Mutations in a minibinder against a Rieske domain-containing protein

The binder covers a surface made mostly of loops, with a short stretch of strand at one side, on a Rieske domain-containing protein from Sphingomonadaceae. Small residues, prolines and histidines lie here among larger hydrophobic side chains. All structures and binding effects described here come from computation, not laboratory measurement.

Target sequence: MKRYFPALPVSAFEGDCLRGVEVAGRQILIARVCGEFFGASNICPHAGSPLSMGRLAGTIVQCSLHGIRFRLSDGKVVGAAACGALPVYRTRVKDGIVEVEIPDSVLKKP

Starting binder, 88 residues: GLEEEFERLFAQLPPRLRRALRLVLRKRREIFGEPFSPEERVLLARVFLNPGEAPPPPEFVERNFEVFRAAFRELMEMERRERRRARQ

Predicted starting complex, target first:
């Protein structure tokens, strides 16, 4: 089962940028790119560093530690790095709030 | 033992990654009031040196996310200051 959870108000984003937020016990990355919102894990699968402190260029986020790049549309690594794909999540805007769709398998258990 | 393994791995890290790891170790003590265990220190050194082969356990990263955030924030601030000086 998948549910949408509130993450951040749309007003928290100024232009194209990255924001980190805790949603349902998980560290989530929300990116605004040309008016669209993308959701992903904020934990770089390469070494666990926060992606929200990386660089955003179009839909590509670059991790600040080893420089691994991920495409936010599908989570795939860009380039030749040996690294697993970044988990990505659907987003929507409801009543001025960016919401993120998180599968039950990803939810933090008590 | 574990201290020797940590030092061996630490010595192999490029300078930027050594600085990053020192900051992570320091922030752990500052934020949680206690250091990482010897086993956790070795895990971190391995992850920093070759993260693609031995990714960190998700729970470990989440439990310590505040530590990583604080450390990387400080690292990036140091690097910004260094870049400004280099443009002189």
């Amino acid at each position: 089962m998948k549910r949408y959870f509130p993450a951040l108000p749309v007003s928290a984003f100024e232009g194209d940028c990255l924001r980190g937020v805790e949603v349902a016990g998980r560290q989530i990355l929300i990116a605004r790119v040309c008016g669209e919102f993308f959701g992903a894990s904020n934990i770089c699968p390469h070494a666990g560093s926060p992606l929200s402190m990386g660089r955003l260029a179009g839909t590509i986020v670059q991790c600040s530690l080893h420089g691994i790049r991920f495409r936010l549309s599908d989570g795939k690594v860009v380039g030749a790095a040996a690294c697993g794909a970044l988990p990505v999540y659907r987003t929507r805007v409801k009543d001025g709030i960016v919401e993120v769709e998180i599968p039950d398998s990803v939810l933090k258990k008590p | 033992g574990l201290e020797e393994e940590f030092e061996r791995l630490f010595a192999q890290l490029p300078p930027r990654l050594r600085r990053a790891l020192r900051l992570v170790l320091r922030k752990r003590r500052e934020i949680f009031g206690e250091p990482f265990s010897p086993e956790e220190r070795v895990l971190l050194a391995r992850v920093f040196l070759n993260p693609g082969e031995a990714p960190p356990p998700p729970e470990f990263v989440e439990r310590n996310f505040e530590v990583f955030r604080a450390a990387f924030r400080e690292l990036m601030e140091m690097e910004r200051r260094e870049r400004r000086r280099a443009r002189q």

Target residues are labelled as such, and all others belong to the binder. At the start, helices 2 and 3 meet the target around L65 and H66, the loop after helix 3 lies against target H46, A47 and H66, and helix 4 runs from target R26 and I43 to P50 and M53. Each mutant is compared with its parent, the best design up to that point.

With F48Y, E62D and R69H together, predicted binding comes out about equal to that of the starting design, which remains the parent. In the parent, F48 in helix 3 rests on target L65, while in helix 4 E62 forms a salt bridge with target R26 and R69 touches target M53. The mutant cannot be placed reliably on the target, so it is unclear whether the mutations are each harmless or offset one another.

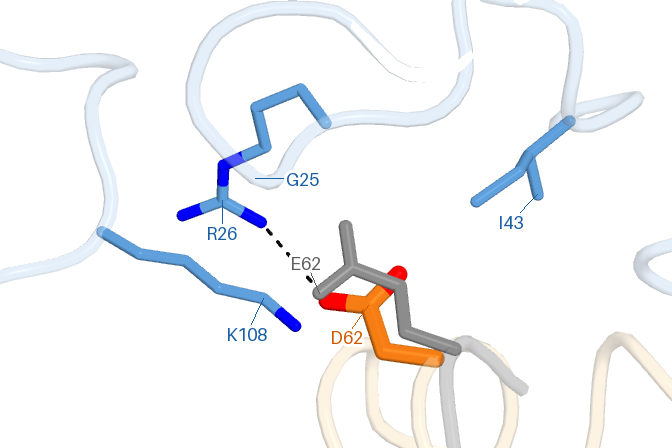
E62D with target G25, R26, I43 and K108; in the close-ups the old side chain is gray, the new one orange and the target's residues blue. In every panel, a dashed line is a polar contact in that particular model; the text follows the consensus of the predictions, so the two can differ.

Applied to the parent, F65N is predicted to disfavor binding and is dropped. F65, in helix 4, lays its ring across target Q27, I43 and P50. The mutant's pose is uncertain, but a small polar asparagine would presumably cover much less of this largely nonpolar patch.

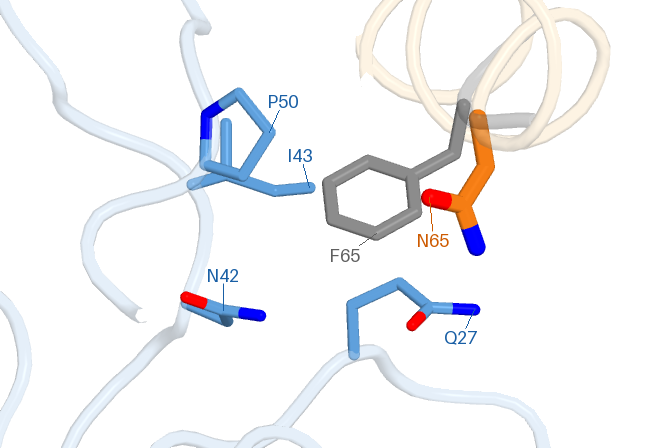
F65N, laid onto the earlier design's pose, with target Q27, N42, I43 and P50.

In the models, the F72L mutant seems to bind more strongly than the parent, and it becomes the new parent. Also in helix 4, F72 contacts target S49, P50 and L65, whereas leucine lies against target M53. Elsewhere L17 gains contact with target H66, and M76 with target S64. A smaller, more flexible side chain may let the neighboring parts of the binder settle onto the target.

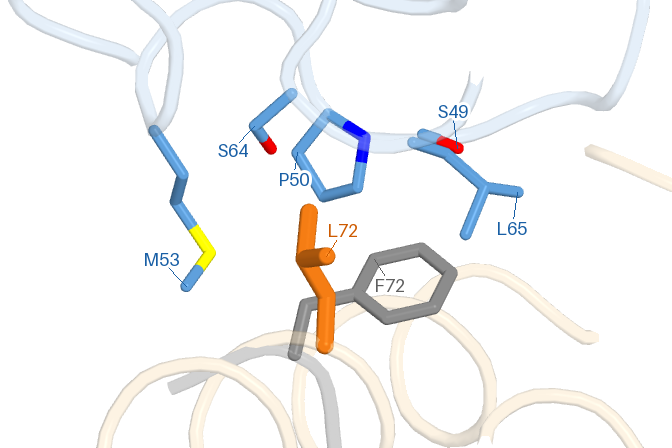
F72L with target S49, P50, M53, S64 and L65.

For R16H, the computed verdict is worsened binding, and arginine stays. From helix 2, R16 hydrogen-bonds to the backbone of target S64 and L65. No dependable pose emerges for the mutant. Histidine is shorter and mostly uncharged, so it is probably a poor substitute for a long donor that can reach backbone carbonyls.

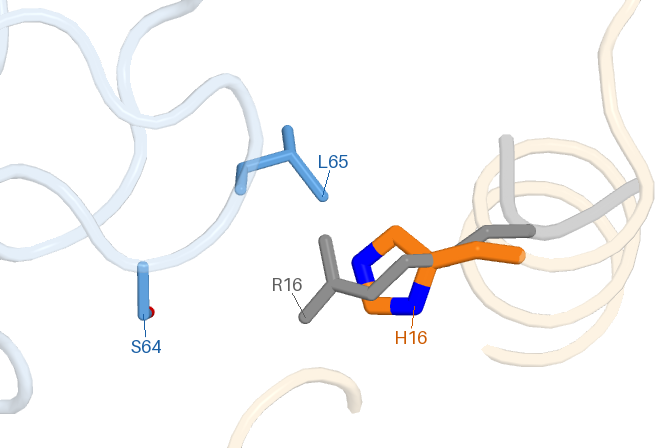
R16H with target S64 and L65.

In the L72Q mutant, the predicted interaction with the target is preserved, and the parent is retained. Glutamine keeps leucine's contact with target M53, reaches target P50 and hydrogen-bonds to target S64, while M76 loses touch with that serine. The position thus appears to accept a polar side chain of similar size, although the new hydrogen bond brings no net gain.

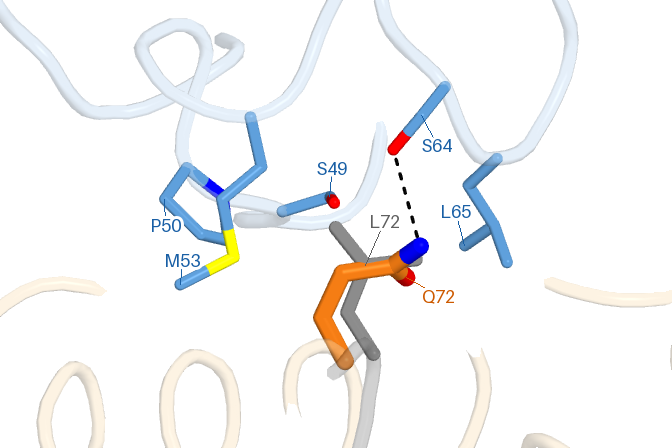
L72Q with target S49, P50, M53, S64 and L65.

The M78E mutant's predicted affinity rises above the parent's, and the mutation is carried forward. Position 78 is in helix 4, and neither methionine nor glutamate makes lasting contact with the target there. The contacts do not explain the gain, though glutamate might stabilize the helix by pairing with nearby arginines.

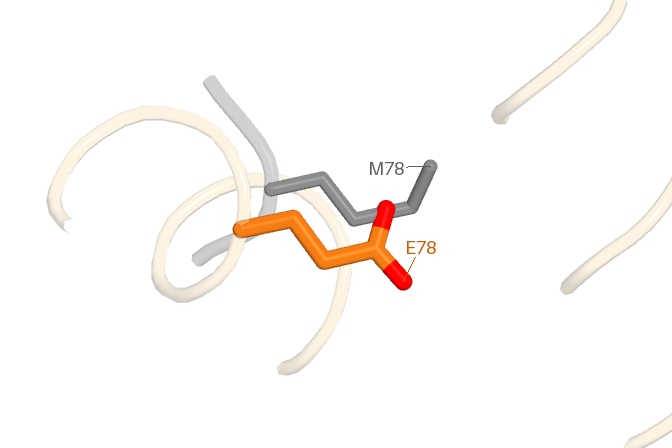
M78E, with no target residue close enough to be drawn.

With P51Y, modelled binding comes out weaker than for the parent, so proline is kept. P51, in the loop after helix 3, sits against target H46, A47 and H66. Tyrosine finds no consistent partner, and P56 in the same loop loses its contact with target A47. The compact proline may hold the loop in a shape that fits this surface.

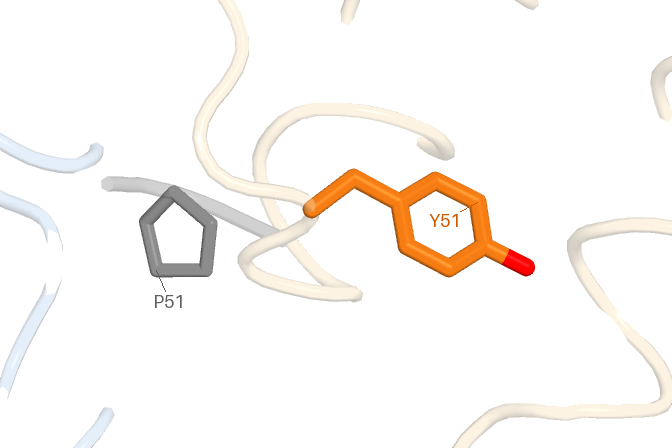
P51Y, with the old binder laid onto the new pose and no target residue close enough to be drawn.

Applied on its own to the current parent, F48Y favors binding in the prediction and is adopted. Tyrosine keeps phenylalanine's contact with target L65 and its backbone hydrogen bond to target H66, and it also lies against target A47 and H66. V47 now touches target H46 and bonds to it through the binder backbone, and F68 reaches target G48, although P56 leaves target A47. No hydrogen bond is seen for the added hydroxyl, so the benefit probably comes from a closer fit across these loops.

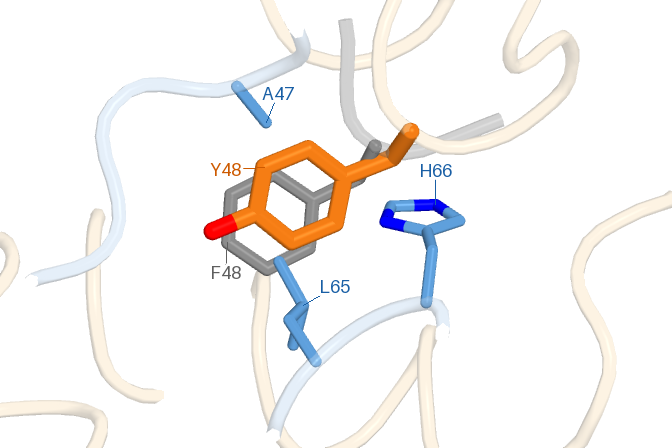
F48Y with target A47, L65 and H66.

The P51W mutant appears in the models to bind less strongly than the parent and is set aside. Proline in this parent contacts target H46, whereas tryptophan spreads over target H46, H66, I68 and A81. The wider contact does not help. Both aromatic replacements fare worse whether or not they touch the target, which suggests that proline's small size or backbone constraint is what counts.

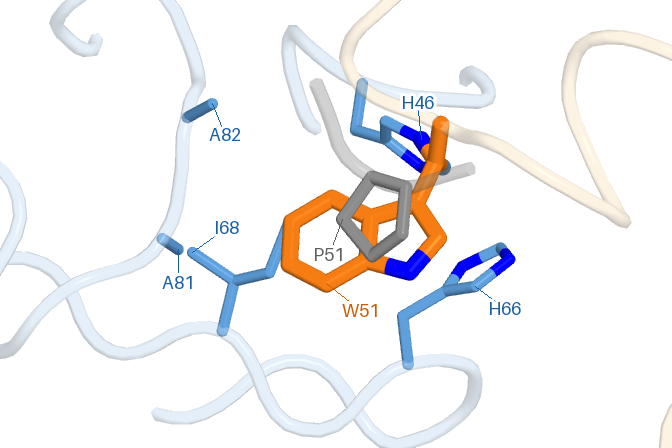
P51W with target H46, H66, I68, A81 and A82.

For L17D, V47H and P55L together, the computed verdict is greatly worsened binding, and none is kept. In helix 2, aspartate hydrogen-bonds to target H66 but gives up leucine's contact with target L65. H47 stays against target H46 and A47, and loop position 55 only grazes the target with either residue. Y48 loses its backbone hydrogen bond to target H66, and V61 and F68 leave target G48, though helix 4 gains contacts elsewhere. Placing a charge beside target L65 is a plausible cost, but no single mutation can be blamed.

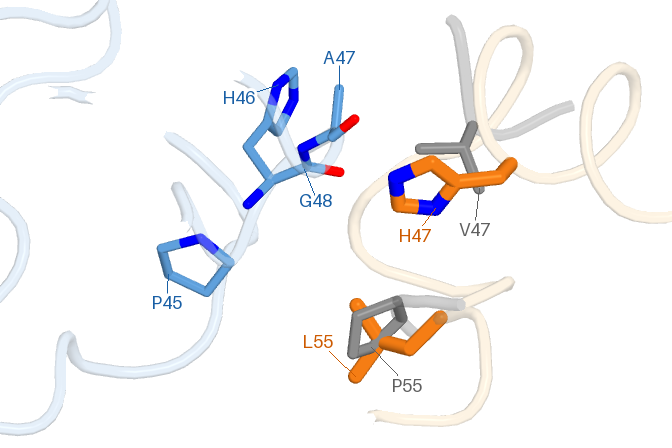
V47H and P55L with target P45, H46, A47 and G48.

In the R69W mutant, the modelled interaction is weakened, and the parent stands. R69 in helix 4 lies on target P50, and tryptophan covers both target P50 and M53. An aromatic ring would seem to suit these nonpolar partners, so the contacts leave the loss unexplained.

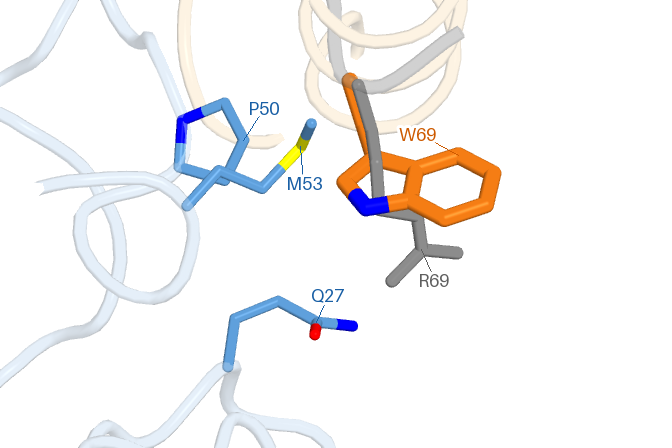
R69W with target Q27, P50 and M53.

With F32M, V61L and R69W combined, predicted affinity rises far above the parent's, and all three are carried forward. Position 32 in helix 2 has no persistent target contact before or after. In helix 4, V61 touches target I43 and G48, while the longer leucine lies along target P45, A47 and G48, and W69 again covers target P50 and M53. P51 gains a backbone-to-backbone hydrogen bond with target A82 and E62 meets target I43, while V47 leaves target A47. Since R69W alone is unfavorable, the gain presumably needs one or both of the other mutations. Leucine's fit against the loop is a possible cause, but it is not tested separately.

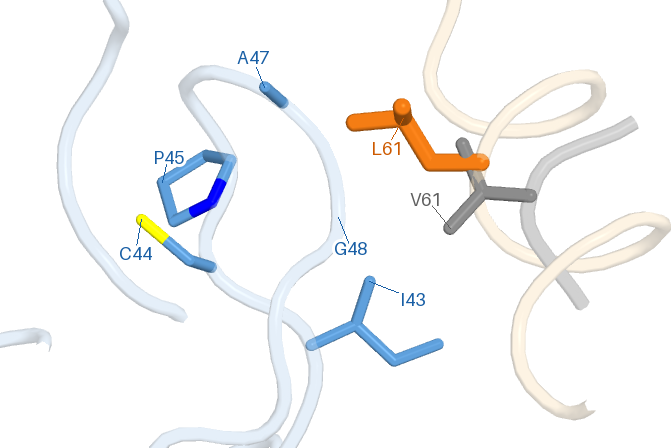
V61L with target I43, C44, P45, A47 and G48.

With L75E, computed binding comes out weaker than for the new parent, and leucine is retained. L75 in helix 4 only brushes target L65, and glutamate makes no stable contact. L17 loses target H66 and Y48 loses target A47 and H66, although P51 gains target H66. A charge at this edge may unsettle the hydrophobic group around target L65.

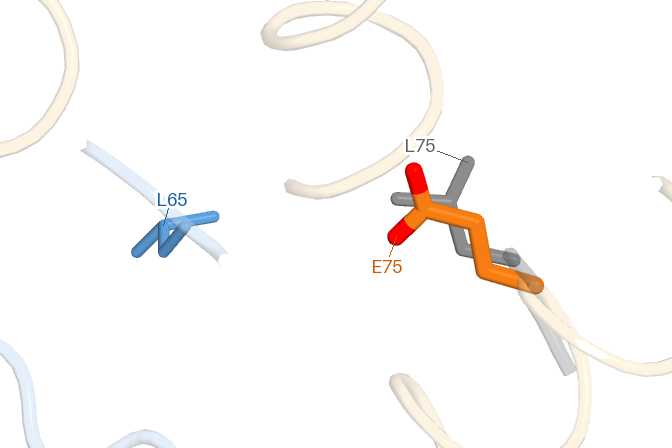
L75E with target L65.

Applied together, V47H, L61Q and F68A are predicted to disfavor binding strongly and are discarded. H47 keeps the backbone hydrogen bond to target H46. Glutamine touches target I43 and G48 but not P45 or A47, and alanine scarcely reaches target G48, which F68 covers. P51 loses its bond to target A82 while gaining contact with target H46, and P55 leaves target H46 and C83. Thinner nonpolar cover over the target loop could account for the loss, but the individual effects are unresolved.

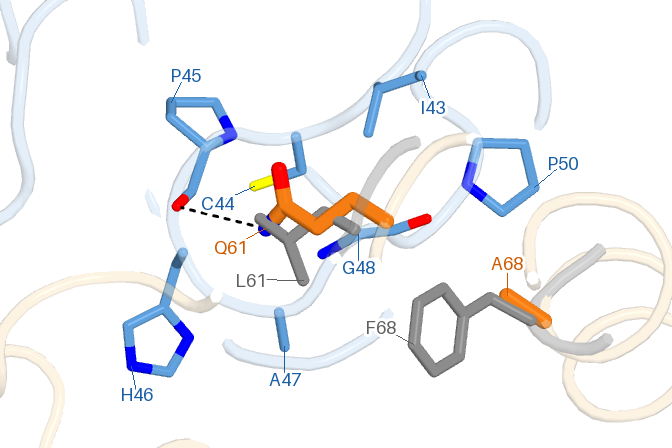
L61Q and F68A with target I43, C44, P45, H46, A47, G48 and P50.

The F68H mutant seems, by prediction, to bind less strongly than the parent and is not taken up. Histidine stays on target G48 and adds a hydrogen bond to the backbone of target A47, which V47 also touches again. Glycine leaves a flat patch of backbone open to a ring, and the new bond may not repay the cost of burying a more polar one there.

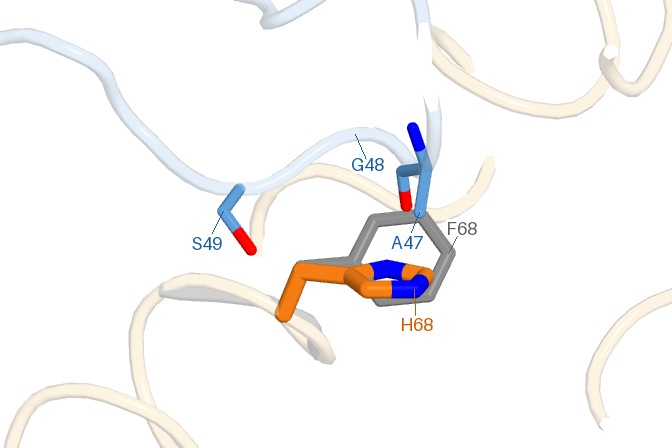
F68H with target A47, G48 and S49.

For Y48H, L61F and F65S together, the computed verdict is much worsened binding, leaving the parent in place. H48 contacts target H66 and bonds to it through the binder backbone, but misses target A47 and L65. F61 trades target P45 for I43. Serine retains only target Q27 from the Q27, N42, I43 and P50 patch beneath F65. The bond from P51 to target A82 and the P55 contacts also disappear. The result agrees with that for F65N, though all three mutations may contribute.

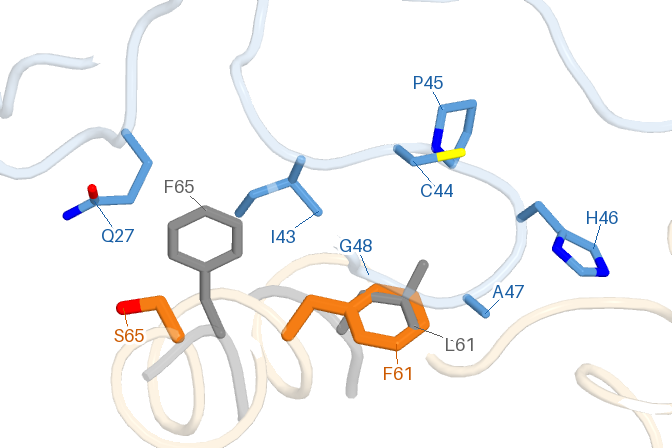
L61F and F65S with target Q27, I43, C44, P45, H46, A47 and G48.

In the Y48T mutant, the predicted interaction is weakened, and tyrosine stays. Threonine makes a backbone hydrogen bond to target H66 but loses the ring's packing against target A47, L65 and H66. The value of this position therefore seems to lie in a large aromatic side chain.

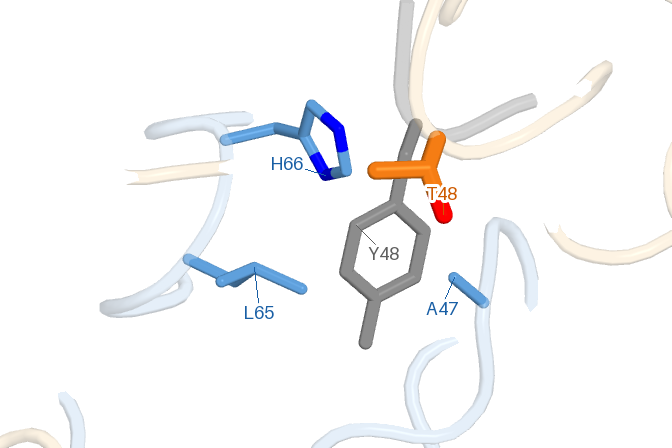
Y48T with target A47, L65 and H66.

The best design overall carries F32M, F48Y, V61L, R69W, F72L and M78E. It is predicted to bind far better than the starting design, and its interface is modelled with confidence.

Final binder: GLEEEFERLFAQLPPRLRRALRLVLRKRREIMGEPFSPEERVLLARVYLNPGEAPPPPEFLERNFEVFWAALRELMEEERRERRRARQ

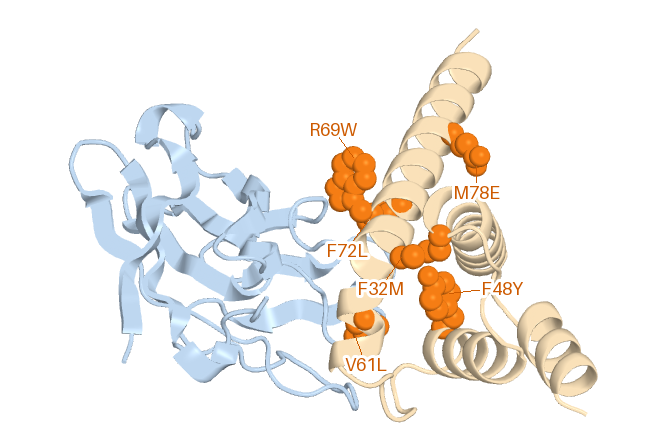
The whole final complex, with the target pale blue, the binder pale orange and the side chains that differ from the start as orange spheres.

The predictions favor nonpolar cover over the target's loops. That means tyrosine at binder position 48 against target A47, L65 and H66, and phenylalanine at 65 over target I43 and P50 and at 68 over target G48. Position 72, near target P50 and M53, prefers a medium-sized side chain, with leucine and glutamine about equal. L61 along target P45, A47 and G48 and W69 over target P50 and M53 are supported only in combination with M32. Leucines at 17 and 75 flank target L65, with direct evidence only for 75.

The favored polar contacts include arginine at 16 reaching the backbone of target S64, and bonds from the binder backbone at V47 and P51 to target H46 and A82. The salt bridge from E62 to target R26 persists, though its worth is not isolated. The predictions argue against aromatic residues at 51, small polar residues at 48 or 65, histidine at 16 or 68, and acidic residues beside target L65. An extra hydrogen bond or a wider contact does not by itself improve predicted binding to this surface.